# Substitutions in a minibinder against a bacterial transcriptional regulator

The target was a bacterial transcriptional regulator.

Target sequence: MGKSLDRLKELAAGRMSSWHEEAEWYRQNSGWLKYSSKIAFHILCVLDEKDISQKELALRMGVSPQYVSKIVKGKENLSLETIWKIEQALDITLFSVNRNMQ

Starting binder sequence: SYEGLSDAEVAKFKKALIADNKRRYGGPLESGEPVPLPELMQDMMDLRALAKADPKFEEQARQADAVKRRLKETGDPSALADFLKANEALLQ

Folding the sequences together gives this model.
Amino acid sequence: MGKSLDRLKELAAGRMSSWHEEAEWYRQNSGWLKYSSKIAFHILCVLDEKDISQKELALRMGVSPQYVSKIVKGKENLSLETIWKIEQALDITLFSVNRNMQ
Amino acid sequence: SYEGLSDAEVAKFKKALIADNKRRYGGPLESGEPVPLPELMQDMMDLRALAKADPKFEEQARQADAVKRRLKETGDPSALADFLKANEALLQ
């Protein structure tokens, strides 16, 4: 349970520095960021449901925990390869196009 | 390491988190701007974990679980704002 206190300190220290700049960048880039944001949100929901840590996801994907942390912030332009790796690691579907072509 | 933090230090960090969440979520609700859902979900997971760290917050932990579930199902941040308002006095 010490992880929640670590997270709380990180939030308190970090949030005060960039809120305005972050909102402006989000507005300027909202077209593609909405997809990244939705994917990140879904990943976090799956991690919570399956009780998988971000560190464990990183291990399954063969990437650093820092990279997973960036993915779940929803501001990364994710490659299709990265999306596929996440789908395999979590046994989920994140990307589906062909069903909507009819 | 944050292991062994006193009750006063925990209360201070909870206050900072709640104040930051009010700025982040109160502003978008008032202005109608979309709230970034990944950050909301992360914040809710952190609040749930914090509430579960101390048995005296058992009711808050149950409430946090319900808010988390609603956020996952609907994407609606208002339940988080209501949770924070309802618990402000407790975290003083």

All structures and outcomes described here were computed, and none was checked by experiment.

## Round 1: E39Y and R48P

In the binder's second helix, Glu39 formed a salt bridge with target Lys75 near the like-charged Glu22, while Arg48 paired with target Asp48. With E39Y and R48P, the binder was predicted to bind less avidly, and the starting design remained the running best. No reliable complex emerged. Both charge pairs had been removed, and proline may also have disrupted the helix.

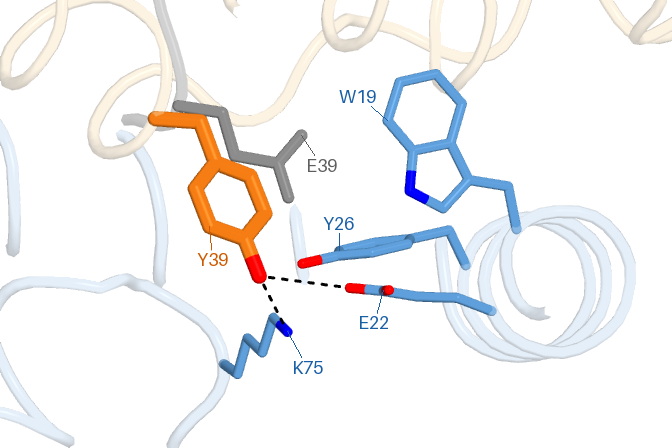
E39Y (old side chain gray, new orange) with target Trp19, Glu22, Tyr26 and Lys75 (blue). In every panel, a dashed line is a polar contact in that particular model; the text goes by what most predictions agree on, which may be fewer bonds.

## Round 2: D20N and K68M

Binder Asp20, in the first helix, had no stable contact; Lys68, in the third, lay against target Asp48 and formed a salt bridge with it. The computed outcome of D20N and K68M was strongly positive for binding, and both were carried forward. Asn20 grazed target Leu11, and Met68 still rested on Asp48. Binder Met45 gained target Leu44, while Met41 lost Asp48. Shedding charge near nonpolar surfaces may have helped, though neither substitution could be credited alone.

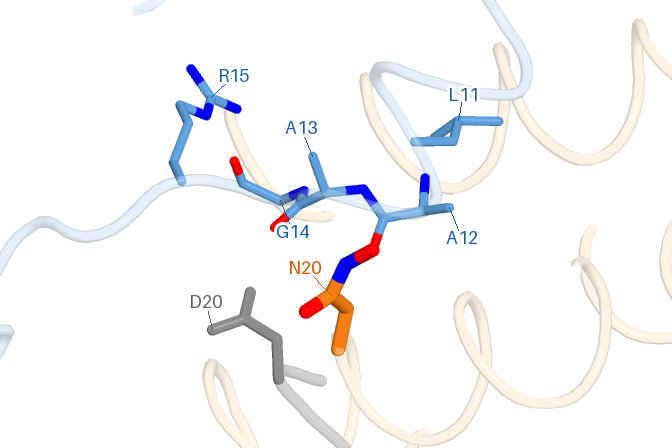
D20N beside target Leu11, Ala12, Ala13, Gly14 and Arg15.

## Round 3: E3D and M41H

Glu3, in the binder's opening loop, made no lasting contact, whereas Met41, in the second helix, nestled against target Phe41, Leu44 and Cys45. E3D and M41H gave much looser predicted binding and were discarded. Asp3 stayed free, and His41 missed Cys45. The binder moved, making new contacts but losing others, including Met45's with target Leu44. A rigid, polar ring probably suited this hydrophobic patch less than flexible methionine did.

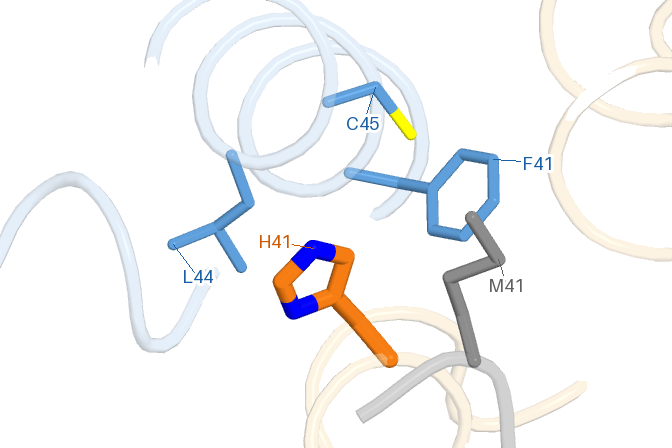
M41H with target Phe41, Leu44 and Cys45.

## Round 4: R24K, D46P and R48L

In the running best, binder Arg24 (first helix) and Asp46 (second helix) had no persistent partners, while Arg48 bridged to target Asp48. With R24K, D46P and R48L, the binder was expected to bind far less avidly, and none was kept. The complex could not be modelled with confidence. As in round 1, a helical proline coincided with loss of the Arg48 salt bridge, and either could have been responsible.

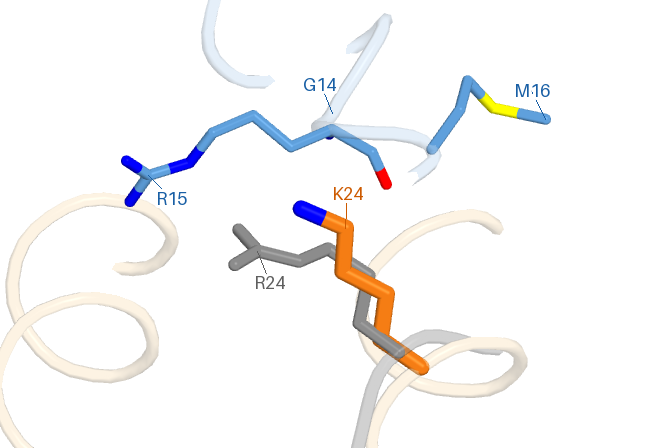
R24K, laid onto the earlier design's pose, with target Gly14, Arg15 and Met16.

## Round 5: N20M

Binder Asn20 only brushed target Leu11. Computed against the running best, N20M was essentially neutral for binding, and asparagine stayed. Met20 found no regular partner, and the pose changed, with binder Glu39 no longer close to target Glu22. The benefit in round 2 therefore seemed not to require asparagine specifically.

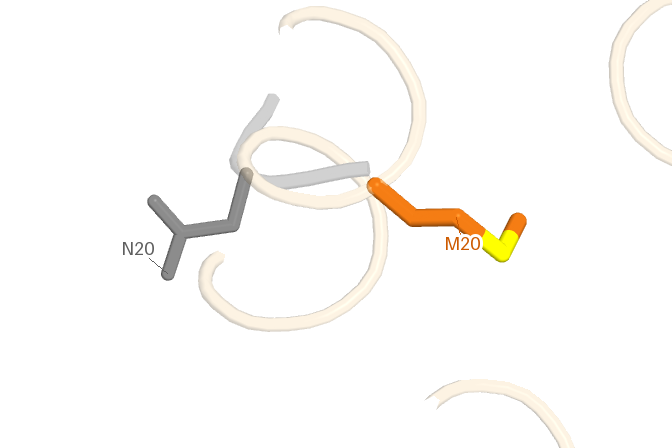
N20M, with the old binder laid onto the new pose and no target residue near enough to draw.

## Round 6: N20W, E39W and L50Q

Binder Asn20 skimmed target Leu11, Glu39 sat near target Glu22, and Leu50, in the second helix, leaned on target Leu8. Together, N20W, E39W and L50Q loosened predicted binding and were dropped. In a shifted pose, Trp39 lay against target Trp19, Glu22, Lys73 and Lys75 and hydrogen-bonded to the Lys73 backbone. Trp20 had no stable contact, and Gln50 only grazed target Arg7, Leu8 and Leu11. Losing leucine's hydrophobic contact may have outweighed whatever Trp39 added.

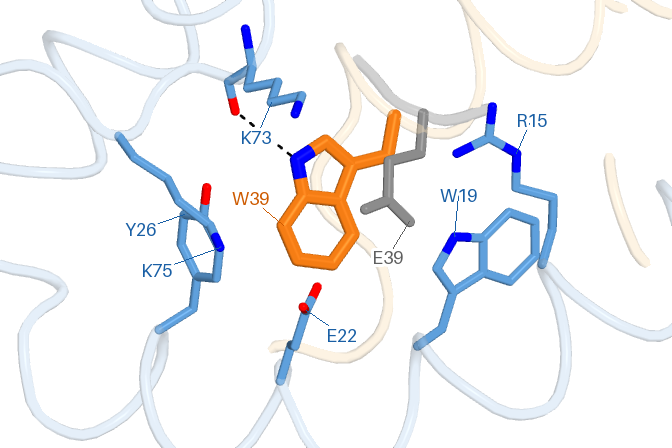
E39W with target Arg15, Trp19, Glu22, Tyr26, Lys73 and Lys75.

## Round 7: F13W and K52M

Phe13, in the binder's first helix, covered target Leu5, Leu8 and Lys9; Lys52, in the second, had no steady partner. With F13W and K52M, the modelled binder bound less avidly, so neither was retained. Trp13 kept both leucines but lost Lys9, Met52 remained unengaged, and binder Met45 left target Leu44. The larger ring may have fitted this surface less well.

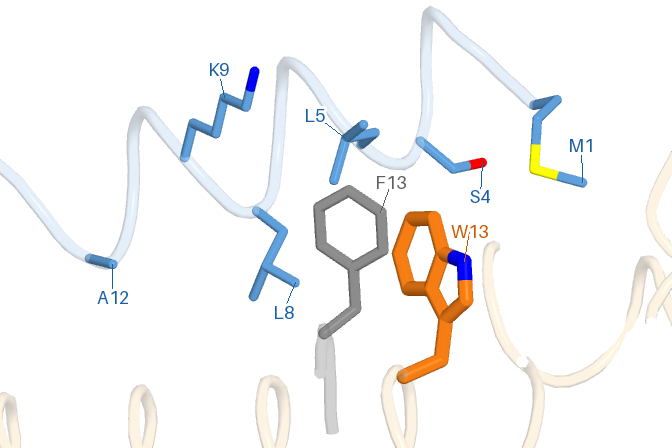
F13W with target Met1, Ser4, Leu5, Leu8, Lys9 and Ala12.

## Round 8: F13Y and R48Y

Binder Phe13 rested on target Leu5, Leu8 and Lys9, and Arg48 was paired with target Asp48. The computed effect of F13Y and R48Y on binding was strongly negative, and both were rejected. No dependable pose was found, this time without any added proline. That strengthened the case for the Arg48 salt bridge, although a tyrosine hydroxyl among the target's leucines could also have been costly.

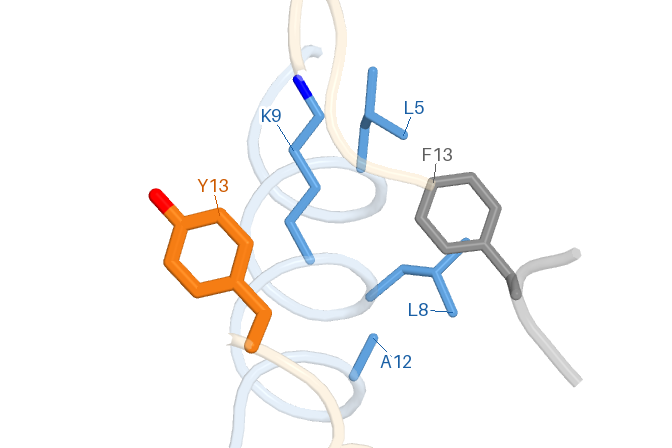
F13Y, laid onto the earlier design's pose, with target Leu5, Leu8, Lys9 and Ala12.

## Round 9: L71F

Leu71, in the binder's third helix, packed against target Phe41. L71F alone was predicted to make binding much looser and was not adopted. Phe71 still met Phe41, but the binder was displaced: its Leu5 gained target Leu5, while Pro28 lost target Trp19 and Met45 lost target Asp48. The bulkier ring probably could not fit without disturbing the wider interface.

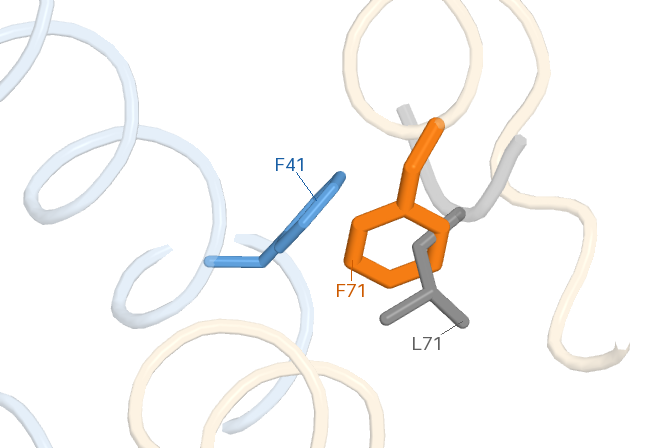
L71F beside target Phe41.

## Round 10: K15R

Lys15, in the binder's first helix, had no sustained contact with the target. With K15R, the binder was expected to bind more avidly, and this became the running best. Arg15 had no sustained contact either. However, binder Arg23 gained a hydrogen bond to the backbone of target Met16, and the Pro34 backbone gained one to target Trp19, while Met41 lost target Cys45. The effect appeared indirect, perhaps through the positioning of the first helix.

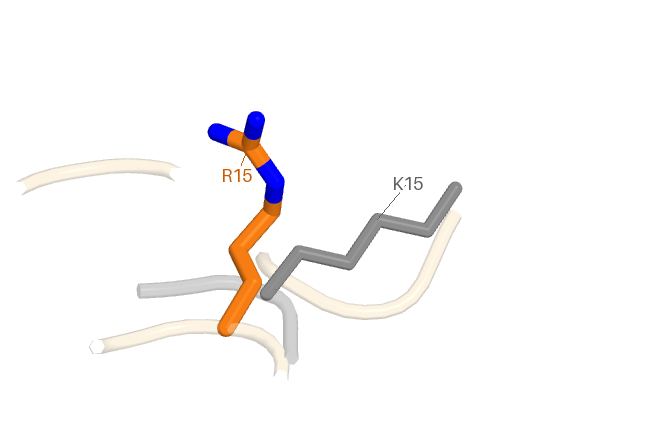
K15R, with the old binder laid onto the new pose and no target residue near enough to draw.

## Round 11: E33L

Glu33, in the loop before the binder's second helix, had no stable partner in the running best. E33L was computed to be unfavorable for binding, and glutamate stayed. Leu33 lay against target Arg27, and binder Pro36 reached target Tyr26, among other gains. Yet binder Tyr2 lost target Ser4 and Leu8, and Phe13 lost target Leu5. These losses may have dominated, or an acid may simply have been a better neighbor for Arg27.

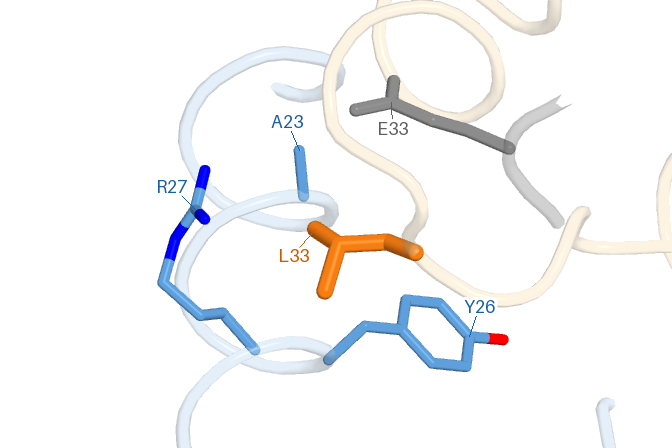
E33L, with the old binder laid onto the new pose, beside target Ala23, Tyr26 and Arg27.

## Round 12: N21I, Q42L and F57Y

Binder Asn21 (first helix) and Phe57 (a loop) lacked lasting contacts, while Gln42 (second helix) hydrogen-bonded to target Gln54. N21I, Q42L and F57Y tightened predicted binding, and all were carried forward. Ile21 and Tyr57 remained unengaged, but Leu42 settled against target Leu44, Val72 and Lys73, and binder Pro38 also gained Lys73. Binder Arg23 and Arg24 lost hydrogen bonds to the target backbone, and Leu17 lost target Leu11. Hydrophobic packing by Leu42 was the likeliest explanation, though it was never tested separately.

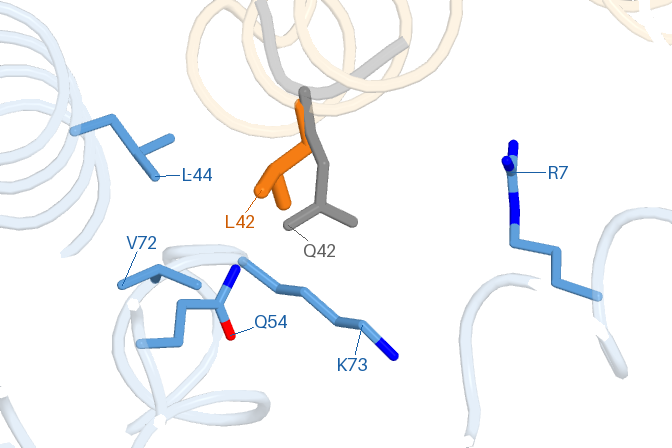
Q42L with target Arg7, Leu44, Gln54, Val72 and Lys73.

## Round 13: R23V and K72R

Binder Arg23, in the first helix, lightly touched target Met16; Lys72, in the third, lay against target Cys45 and Asp48 and formed a salt bridge with the latter. With R23V and K72R, the binder was predicted to bind about as before, and the running best stood. Val23 brushed target Trp19, while Arg72 preserved the Cys45 contact and the salt bridge. Either long, positive side chain seemed adequate at position 72.

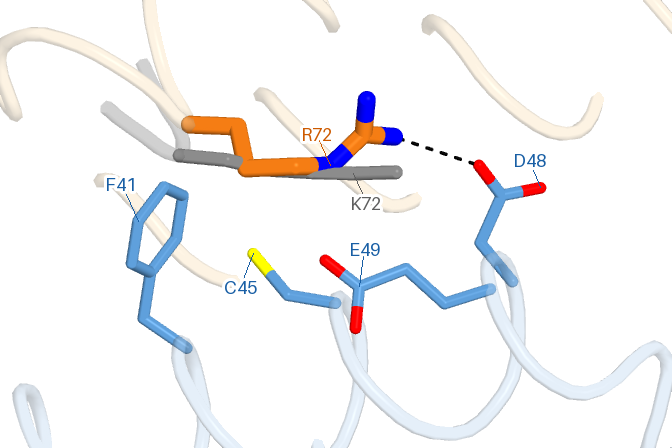
K72R with target Phe41, Cys45, Asp48 and Glu49.

## Round 14: R23K, R24K and R48E

Binder Arg23 grazed target Met16, Arg24 now paired with target Glu22 near the like-charged Arg7, and Arg48 bridged to target Asp48. The computed outcome of R23K, R24K and R48E was sharply negative for binding, and they were set aside. In an altered pose, Lys23 rested on Met16, Lys24 merely skimmed target Trp19, and Glu48 had no steady partner. Both salt bridges were gone, and repulsion between binder Glu48 and target Asp48 plausibly added to the damage.

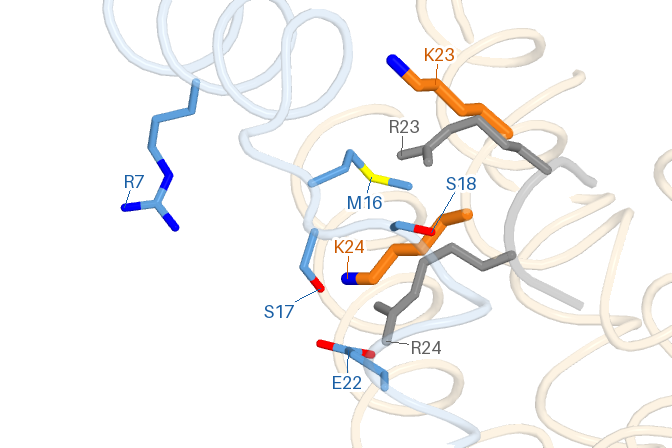
R24K and R23K with target Arg7, Met16, Ser17, Ser18 and Glu22.

## Round 15: A16S, P28Q and L37E

In the binder's first helix, Ala16 touched target Ala12 and Pro28 touched target Trp19; in the second, Leu37 met target Phe41. A16S, P28Q and L37E weakened predicted binding and were not kept. Each replacement retained its partner, and binder Leu17 and Asn20 even gained contacts around target Ala12. The contacts alone thus did not explain the result, but all three substitutions placed polar groups against largely nonpolar surfaces.

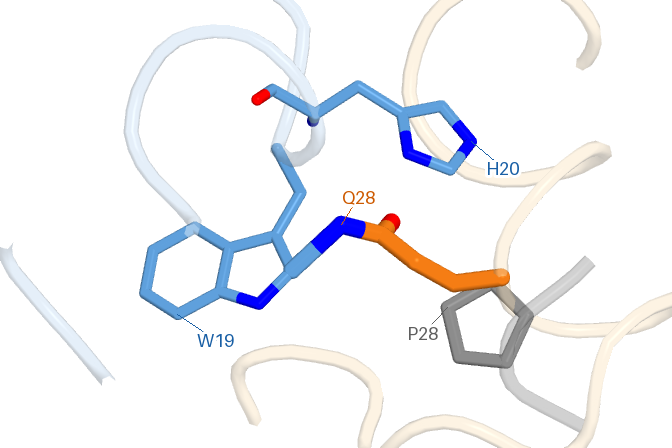
P28Q with target Trp19 and His20.

## Round 16: D54H

Asp54, in a binder loop, made no regular contact with the target. With D54H, the binder was expected to bind much as before, and the running best was unchanged. His54 was equally uninvolved, consistent with a position outside the interface.

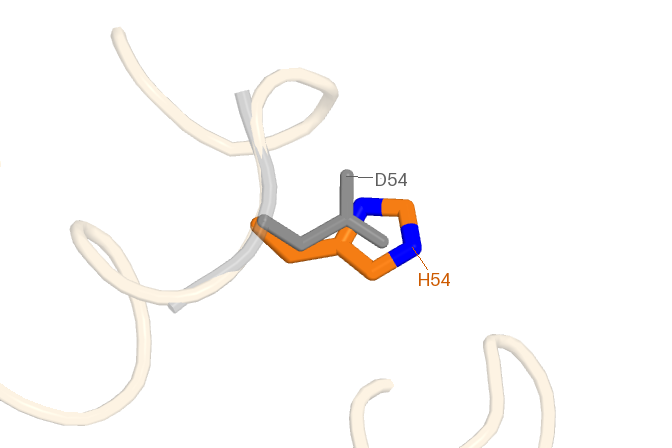
D54H, with no target residue near enough to draw.

## Round 17: K14V

Lys14, in the binder's first helix, had no stable target partner. The computed effect of K14V on binding was roughly flat, and lysine was retained. Val14 found no partner either, so its hydrophobic surface apparently had nothing on the target to cover.

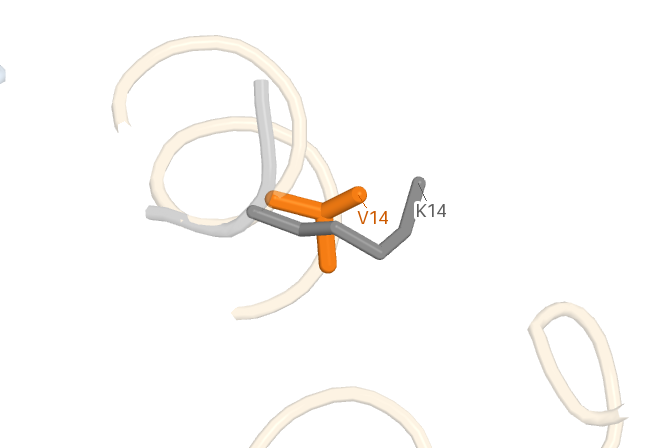
K14V, with no target residue near enough to draw.

## The resulting design and the target's preferences

The best design overall came from round 12 and carried K15R, D20N, N21I, Q42L, F57Y and K68M. It had a confidently modelled interface and was predicted to bind far better than the starting design.

Final binder sequence: SYEGLSDAEVAKFKRALIANIKRRYGGPLESGEPVPLPELMLDMMDLRALAKADPKYEEQARQADAVMRRLKETGDPSALADFLKANEALLQ

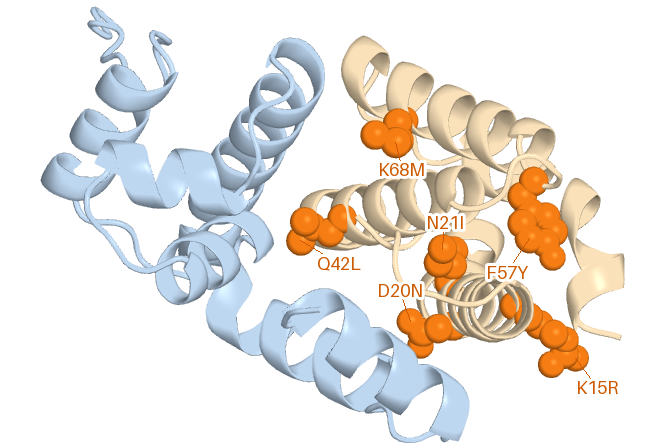
The whole final complex, with the target pale blue, the binder pale orange and side chains differing from the start as orange spheres.

The predictions favored nonpolar side chains of suitable size on the target's hydrophobic surfaces. Binder Leu37, Pro38, Met41 and Leu71 surrounded target Phe41, and Leu42 extended this patch over target Leu44, Val72 and Lys73. Binder Tyr2, Phe13 and Leu17 converged on target Leu8, while Pro28 rested on target Trp19.

Around these patches, the models favored complementary charge. Target Asp48 was paired with binder Arg48 and Lys72, and arginine appeared acceptable at position 72 too. Every variant lacking Arg48 fared worse, though each carried other substitutions. Binder Arg24 paired with target Glu22, Glu39 with target Lys75, and Asp43 and Asp46 with target Arg7. Not every salt bridge was needed, since the largest predicted improvement included the loss of Lys68's.

The clearest single change to avoid was phenylalanine at binder position 71, and leucine at 33 was also disfavored. Evidence from combined substitutions argued against prolines at 46 and 48, an acid at 48, larger rings at 13, aromatic residues at 39, and polar replacements at 37, 41 and 50. Additional contacts did not in themselves improve predicted binding; the predictions generally favored well-fitting hydrophobic packing with a positive charge kept opposite target Asp48.